# Changing a nanobody against a GIY-YIG domain-containing protein

The surface this nanobody covers has a strand across its middle, offering an acidic side chain beside hydrophobic ones, with helices contributing greasy patches and charged residues. It belongs to the target, a GIY-YIG domain-containing protein from Bacteroidota.

Target sequence: MKYFDYIIYSPGIDSYYKGQTSCLEDRLNRHNRGYEKATQHGAPWELVWSTTKPTRGEALQLEKKLKNLSREKTIEFIKKYS

Starting binder: EVQLVESGGGLVQPGGSLRLSCAASGFEFEFFSMSWVRQAPGKGLEWVATIRSATGRKDYVDSVQGRFTISRDNAKKSLYLQMNSLRAEDTAVYYCARILPAPRPRDDIILKRGQGTLVTVSS

Predicted starting complex, target first:
């Protein structure tokens, strides 16, 4: 089983969102259909970074770190790890 | 590892056509917006076209609007650029690029690109 960490971007509101999921396609669809309360206001969202982790615990640890990044550090992270 | 490999370049006469291809691997291609950029001899990089993953929206630089068509095949993890009515000024190395989108497409940031494929338009 794959565990994804991801960063999505909304050009409409110029904002980033970070998440974790076991099914990237389903989660991106939910973001873009307005089914996720935290992100519904910014649809459409574009994927700008993702990775897989072998365990859920590692994926959750990375998600927590990603969510603590400032906007500037998020952009730096994406540039460095793409 | 993210990899982008361009192909399809060559020598063509003015007014001719070429189709560029880009094979992508090492990432979930279907969810990422993609661009073509080019570099003419002795010049900097110029944005050519973008296709957005979420909306499918296509945007082009004015000088190629109506002549070039960007497209993608997510099943084949491939990006394409159909170039018609080629002109001498289209001579360049063309790069397939994964981008970080900005509110305006002209401000997009190139995150990764391939080695390029040379297009020469000459009599």
């Amino acid at each position: 089983m794959k565990y994804f960490d991801y960063i999505i971007y909304s050009p409409g509101i110029d904002s980033y969102y970070k998440g974790q999921t076991s099914c990237l396609e389903d989660r991106l669809n939910r973001h873009n259909r307005g089914y996720e309360k935290a992100t519904q206001h910014g649809a459409p969202w574009e994927l700008v970074w993702s990775t897989t982790k072998p365990t859920r615990g590692e994926a959750l640890q990375l998600e927590k770190k990603l969510k603590n990044l400032s906007r500037e550090k998020t952009i730096e992270f994406i540039k460095k790890y793409s | 590892e993210v990899q982008l490999v361009e192909s399809g370049g060559g020598l063509v006469q003015p007014g001719g056509s070429l189709r560029l291809s880009c094979a992508a691997s090492g990432f979930e291609f279907e969810f990422f917006s993609m661009s073509w950029v080019r570099q003419a001899p002795g010049k900097g990089l110029e944005w050519v076209a973008t296709i957005r993953s979420a909306t499918g929206r296509k945007d082009y630089v004015d000088s190629v609007q109506g002549r070039f068509t960007i497209s993608r095949d997510n099943a084949k993890k491939s990006l394409y650029l159909q170039m018609n009515s080629l002109r001498a000024e289209d001579t360049a190395v063309y790069y397939c690029a994964r981008i970080l989108p900005a509110p305006r497409p002209r401000d997009d940031i190139i995150l990764k690109r391939g080695q390029g494929t040379l297009v020469t338009v000459s009599s």

Numbering runs sequentially along each chain, without an antibody scheme, and CDR1 to CDR3 are the binder's recognition loops. All structures and binding effects here are computed rather than measured. Each trial starts from the running best, and its changes carry forward only if predicted binding improves.

## Trial 1: D to P at position 108, L to D at position 111

In CDR3, D108 has no lasting partner, while L111 rests against target I78, K79 and S82. The predicted binding verdict on this pair: greatly worsened.

Neither new residue holds a contact, and the binder shifts on the target. Putting a charge on a hydrophobic patch is a likely cost, though proline could also distort the loop.

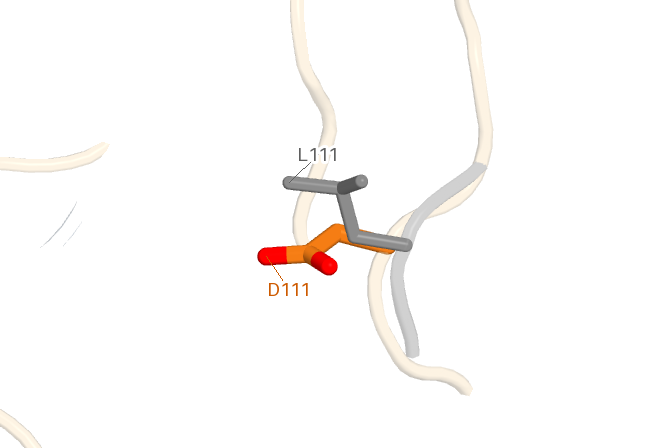
L to D at position 111, with the old binder laid onto the new pose; old side chains are gray, new ones orange and target residues, where drawn, blue. Each close-up shows one of several predicted models, with close polar atoms joined by dashes; the description keeps to bonds found in a majority of the models.

## Trial 2: F to Y at position 31, P to G at position 103

F31 in CDR1 sits among target L24, E25, L28 and L47, and P103 in CDR3 meets target D14. Under these changes, predicted affinity goes down.

Y31 loses target L24, and G103 only grazes target Y9. The added hydroxyl or a floppier CDR3 could be responsible.

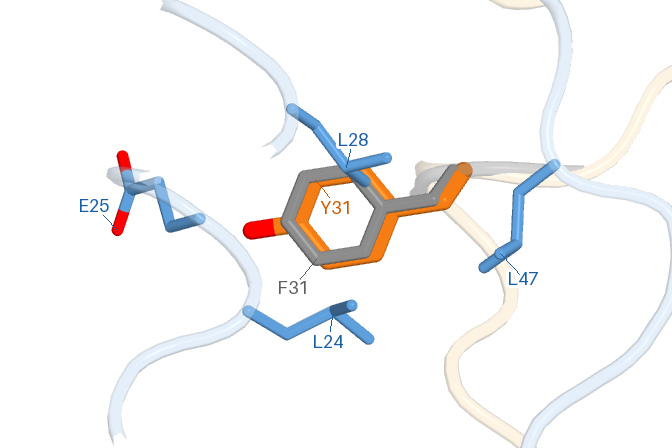
F to Y at position 31, with target L24, E25, L28 and L47.

## Trial 3: L to T at position 100, P to Y at position 101

In CDR3, L100 lies against target V48 and I78, and P101 against target Y9, E46 and V48. If we introduce both changes, we can expect far looser binding.

No reliable placement emerges, so new contacts cannot be read. Threonine may be too small and polar here, or tyrosine too bulky.

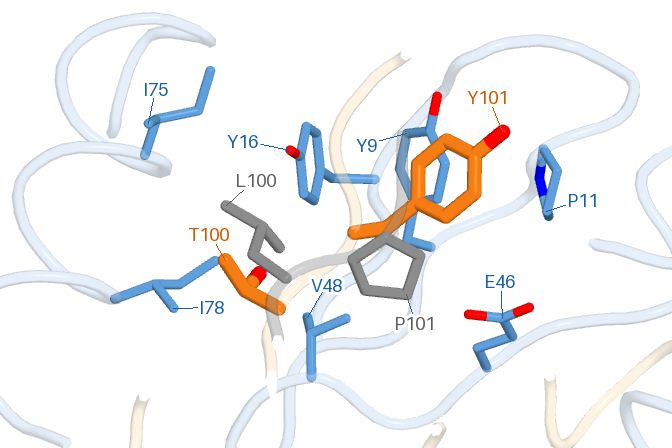
L to T at position 100 and P to Y at position 101, with target residues including Y9, V48 and I78.

## Trial 4: F to H at position 31, P to H at position 103

Histidines replace F31, which touches target L24, E25, L28 and L47, and P103, which touches target D14. Per the model, binding moves downward from the running best.

H31 misses target L24, and H103 merely brushes target Y9. A more polar ring may suit the leucines less well, but the lost proline could matter too.

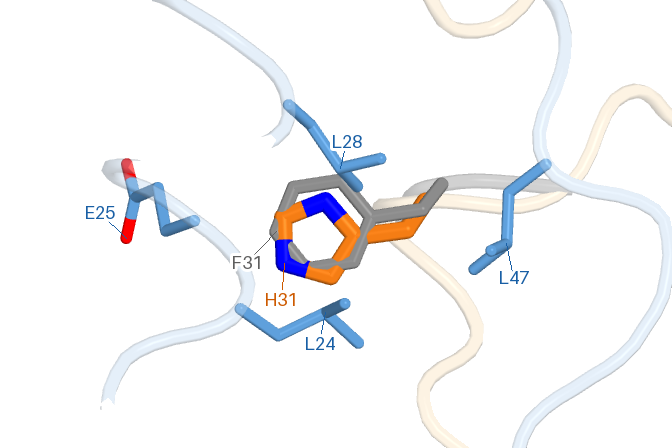
F to H at position 31, with target L24, E25, L28 and L47.

## Trial 5: F to P at position 31

This change alone removes the binder's ring from target L24, E25, L28 and L47. As I read the prediction, it is a loss for binding.

P31 reaches only target L47. Proline probably cannot span the gap between helix and strand as phenylalanine does.

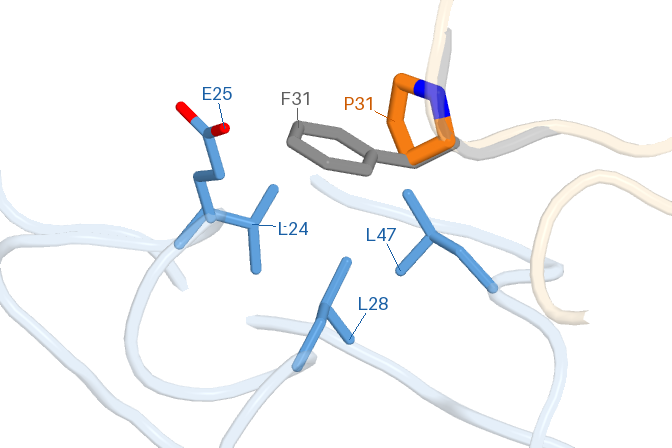
F to P at position 31, with target L24, E25, L28 and L47.

## Trial 6: L to D at position 111

Aspartate again replaces the leucine against target I78, K79 and S82, now by itself. The computed binding verdict: much worse.

The binder finds no dependable pose. This change is enough to account for trial 1, probably because burying a carboxylate is costly, even near a lysine.

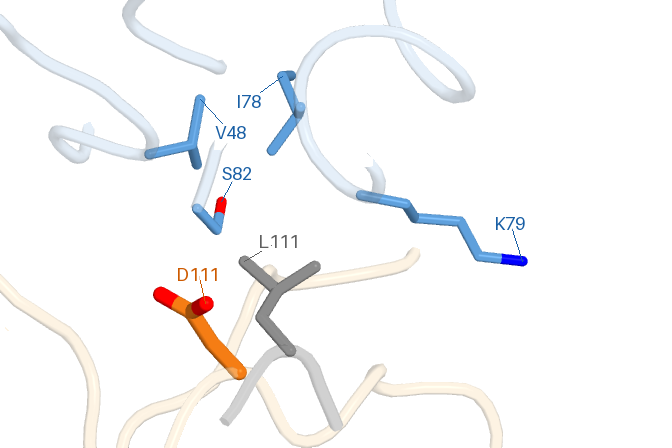
L to D at position 111, with target V48, I78, K79 and S82.

## Trial 7: L to V at position 111

The same leucine, beside target I78, K79 and S82, becomes valine. Under this change, predicted affinity holds steady.

V111 gives up target I78 but keeps the other partners. Hydrophobic character seems to matter more here than reach.

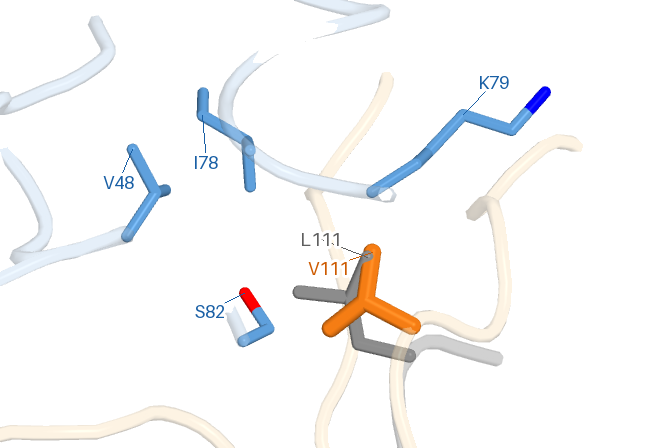
L to V at position 111, with target V48, I78, K79 and S82.

## Trial 8: R to G at position 52

R52 in CDR2 forms a salt bridge with target E46. If we introduce glycine, we can expect about the same binding.

G52 hardly reaches the glutamate. The bridge may contribute little overall, as often happens when water competes for both charges.

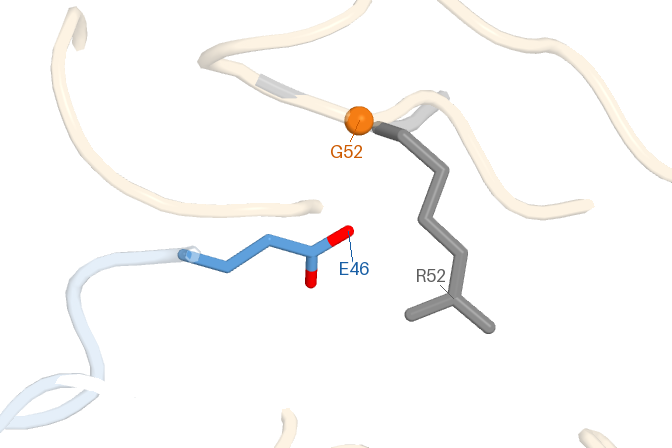
R to G at position 52, with target E46.

## Trial 9: E to P at position 28

E28 in CDR1 only skims target F4 and L24. Per the model, binding with proline moves neither up nor down.

P28 has faint contact with target L24, L47 and S50. One marginal residue appears to replace another.

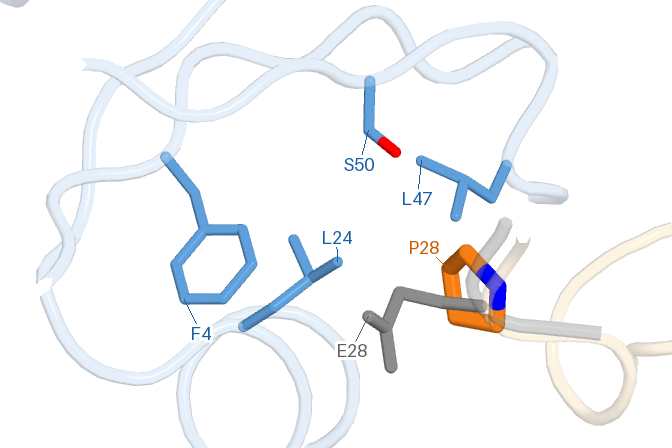
E to P at position 28, with target F4, L24, L47 and S50.

## Trial 10: R to F at position 98, I to Q at position 109

In CDR3, R98 hydrogen-bonds to target S82, and I109 leans on target K79. The way I see it, this pair is a predicted loss for binding.

F98 scarcely meets the serine, while Q109 hydrogen-bonds to the lysine. That bond apparently does not repay what is lost, though neither change is isolated.

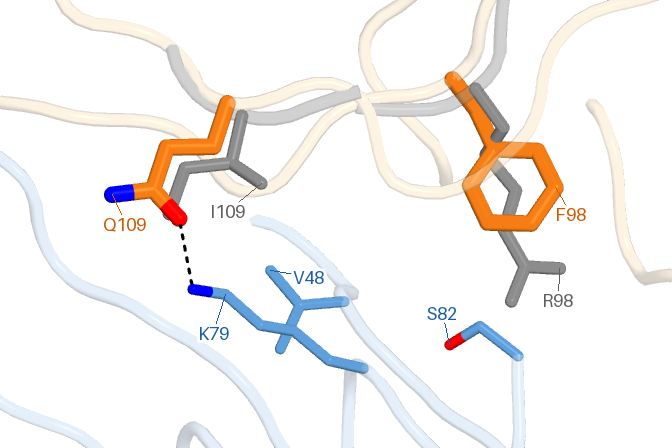
R to F at position 98 and I to Q at position 109, with target V48, K79 and S82.

## Trial 11: P to R at position 101, L to I at position 111

Binder P101 fits against target Y9, E46 and V48, and L111 against target I78, K79 and S82. The modelled binding verdict: worsened.

I111 keeps the leucine's partners, whereas R101 only brushes target Y9 and E46. The loss of proline's compact fit is the likelier cause.

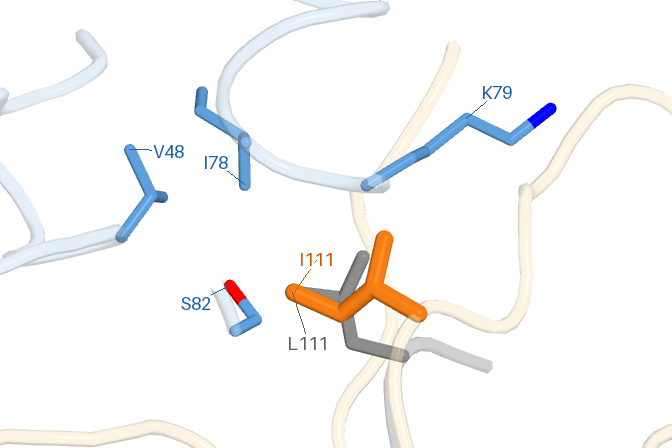
L to I at position 111, with target V48, I78, K79 and S82.

## Trial 12: E to L at position 28

Leucine replaces the binder glutamate that skims target F4 and L24. Under this change, predicted affinity goes up, giving a new running best.

Binder L28 settles against target L24, E25 and L47. Binder F31 cedes target L24 but gains a backbone hydrogen bond with target L47. The added burial plausibly outweighs bringing binder E30 near the like-charged target E25.

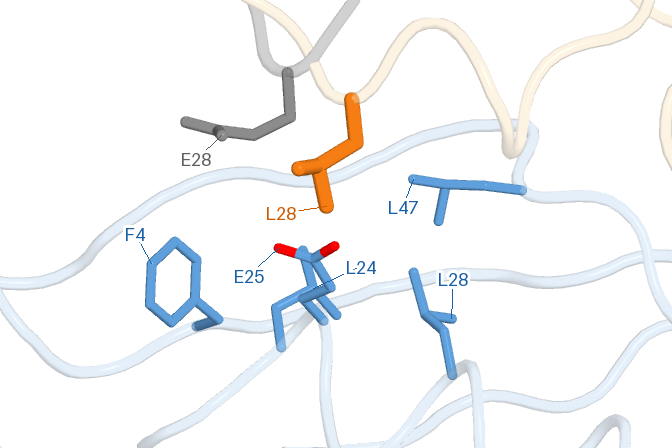
E to L at position 28, with target F4, L24, E25, L28 and L47.

## Trial 13: T to S at position 55, L to I at position 111

In the running best, T55 in CDR2 grazes target P44, and L111 contacts target I78 and S82. If we introduce both changes, we can expect tighter binding, so both carry forward.

S55 still grazes the proline, I111 rests on target K79, and binder F31 picks up target N29. These contacts do not clearly explain the gain.

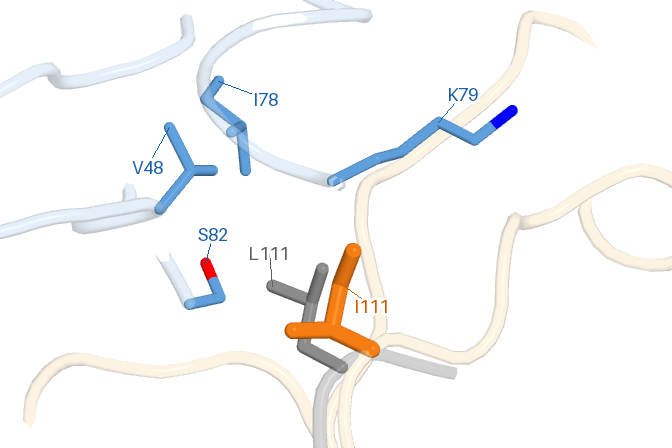
L to I at position 111, with target V48, I78, K79 and S82.

## Trial 14: L to I at position 100

Binder L100 now nestles among target Y16, V48, I75 and I78. Per the model, binding with isoleucine moves downward.

I100 retains only target Y16 and I78. The two side chains are isomers, so shape is the likely issue: branching nearer the backbone seems to fit this pocket less well.

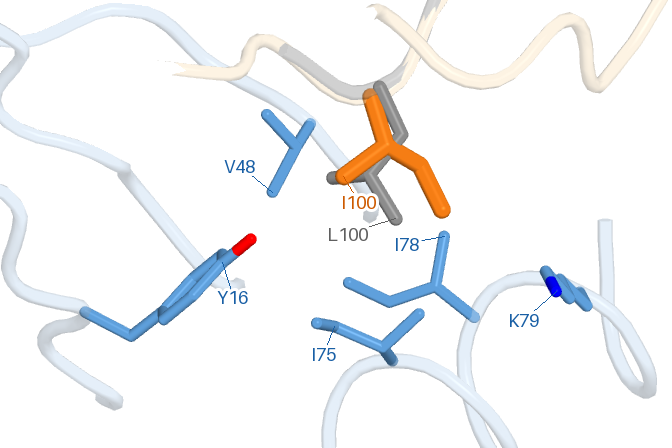
L to I at position 100, with target Y16, V48, I75, I78 and K79.

## Trial 15: F to Y at position 31, F to L at position 32

Binder F31 touches target E25, L28, N29 and L47, and F32 covers target L47 and V48. As I read the prediction, this pair is a large loss for binding.

Y31 hydrogen-bonds to target E25 but lacks the backbone bond to target L47, and L32 misses target V48. CDR1 may have loosened its hold on the strand.

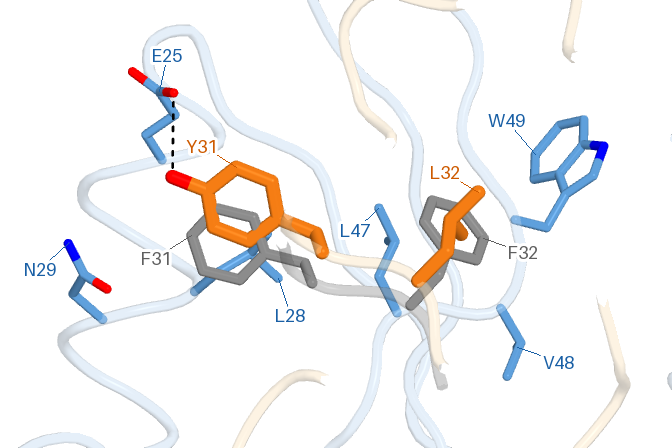
F to Y at position 31 and F to L at position 32, with target residues including E25, L47 and V48.

## Trial 16: F to Y at position 31

Now only the binder's ring beside target E25, L28, N29 and L47 changes. The predicted binding verdict: steady.

Y31 loses target N29, hydrogen-bonds to target E25 and keeps the backbone bond. This implicates leucine at position 32 in trial 15, at least alongside tyrosine. It also casts suspicion on the glycine in trial 2, though that background differs.

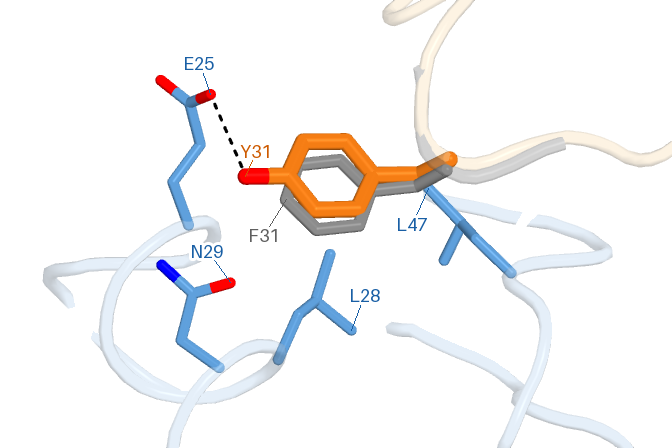
F to Y at position 31, with target E25, L28, N29 and L47.

## Trial 17: S to F at position 55, L to V at position 100

Binder S55 lightly touches target P44, while L100 spans target Y16, V48, I75 and I78. Under these changes, predicted affinity goes down sharply.

F55 presses on the proline, but V100 reaches only target V48. An underfilled pocket is the likely cause, although the new ring may contribute.

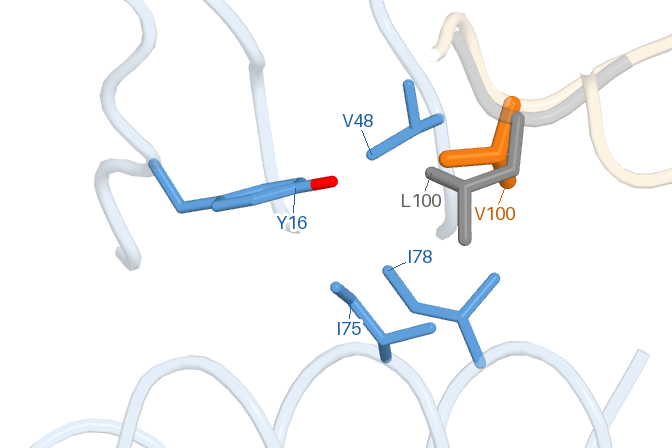
L to V at position 100, with target Y16, V48, I75 and I78.

## Trial 18: S to G at position 33, L to M at position 100

S33 in CDR1 hydrogen-bonds to target E46, and binder L100 fills the same pocket. If we introduce both changes, we can expect looser binding.

G33 loses the bond, though binder S53 gains one to that glutamate. M100 leaves target Y16 and V48, lying against target I75, I78 and K79. Either the missing hydroxyl or the displaced packing could explain the decline.

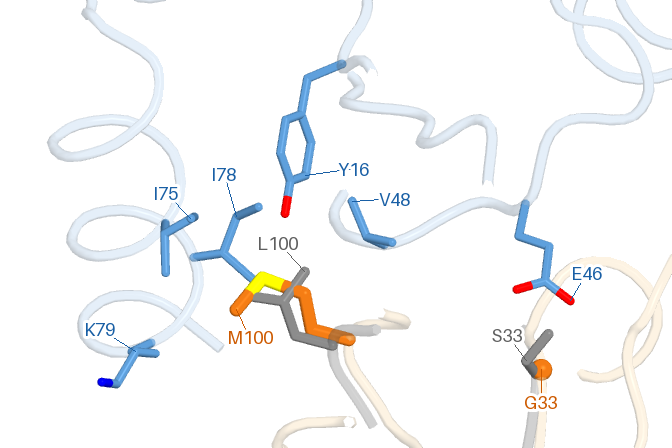
S to G at position 33 and L to M at position 100, with target residues including E46, V48 and I78.

## Trial 19: F to Y at position 32, D to A at position 108

Binder F32 covers target L47 and V48, while D108 has no lasting partner. Per the model, binding moves upward, and both changes carry forward.

Y32 keeps the same partners, A108 still has none, and binder R52 now also lies against target E46. The contacts offer little explanation, and neither change can take sole credit.

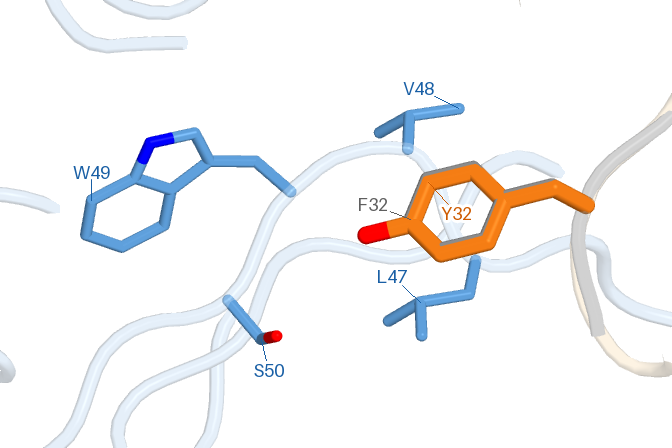
F to Y at position 32, with target L47, V48, W49 and S50.

## What this target wants from a binder

The overall best design comes from trial 19. It carries E to L at position 28, F to Y at position 32, T to S at position 55, D to A at position 108 and L to I at position 111. Its interface is confidently modelled, and its predicted binding is far better than the start's.

Final binder: EVQLVESGGGLVQPGGSLRLSCAASGFLFEFYSMSWVRQAPGKGLEWVATIRSASGRKDYVDSVQGRFTISRDNAKKSLYLQMNSLRAEDTAVYYCARILPAPRPRDAIIIKRGQGTLVTVSS

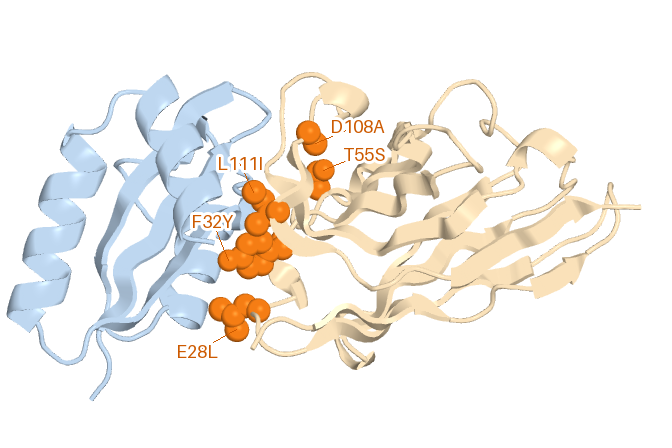
The final complex, with the target pale blue, the binder pale orange and side chains differing from the start as orange spheres.

The predictions favor hydrophobic cover where the target's strand meets its helices. In CDR1, that means leucine at position 28 and aromatic rings at 31 and 32, gathered around target L47, with a backbone hydrogen bond to that residue. In CDR3, they favor leucine at 100 among target V48, I75 and I78, and an aliphatic residue at 111 near target K79.

Binder S33, P101 and I109 also seem worth keeping, though they are changed only in pairs. The salt bridge from binder R52 appears dispensable in the starting design.

The predictions argue against aspartate at binder position 111, proline at 31 and side chains branched near the backbone at 100, and probably against losing the ring at 32.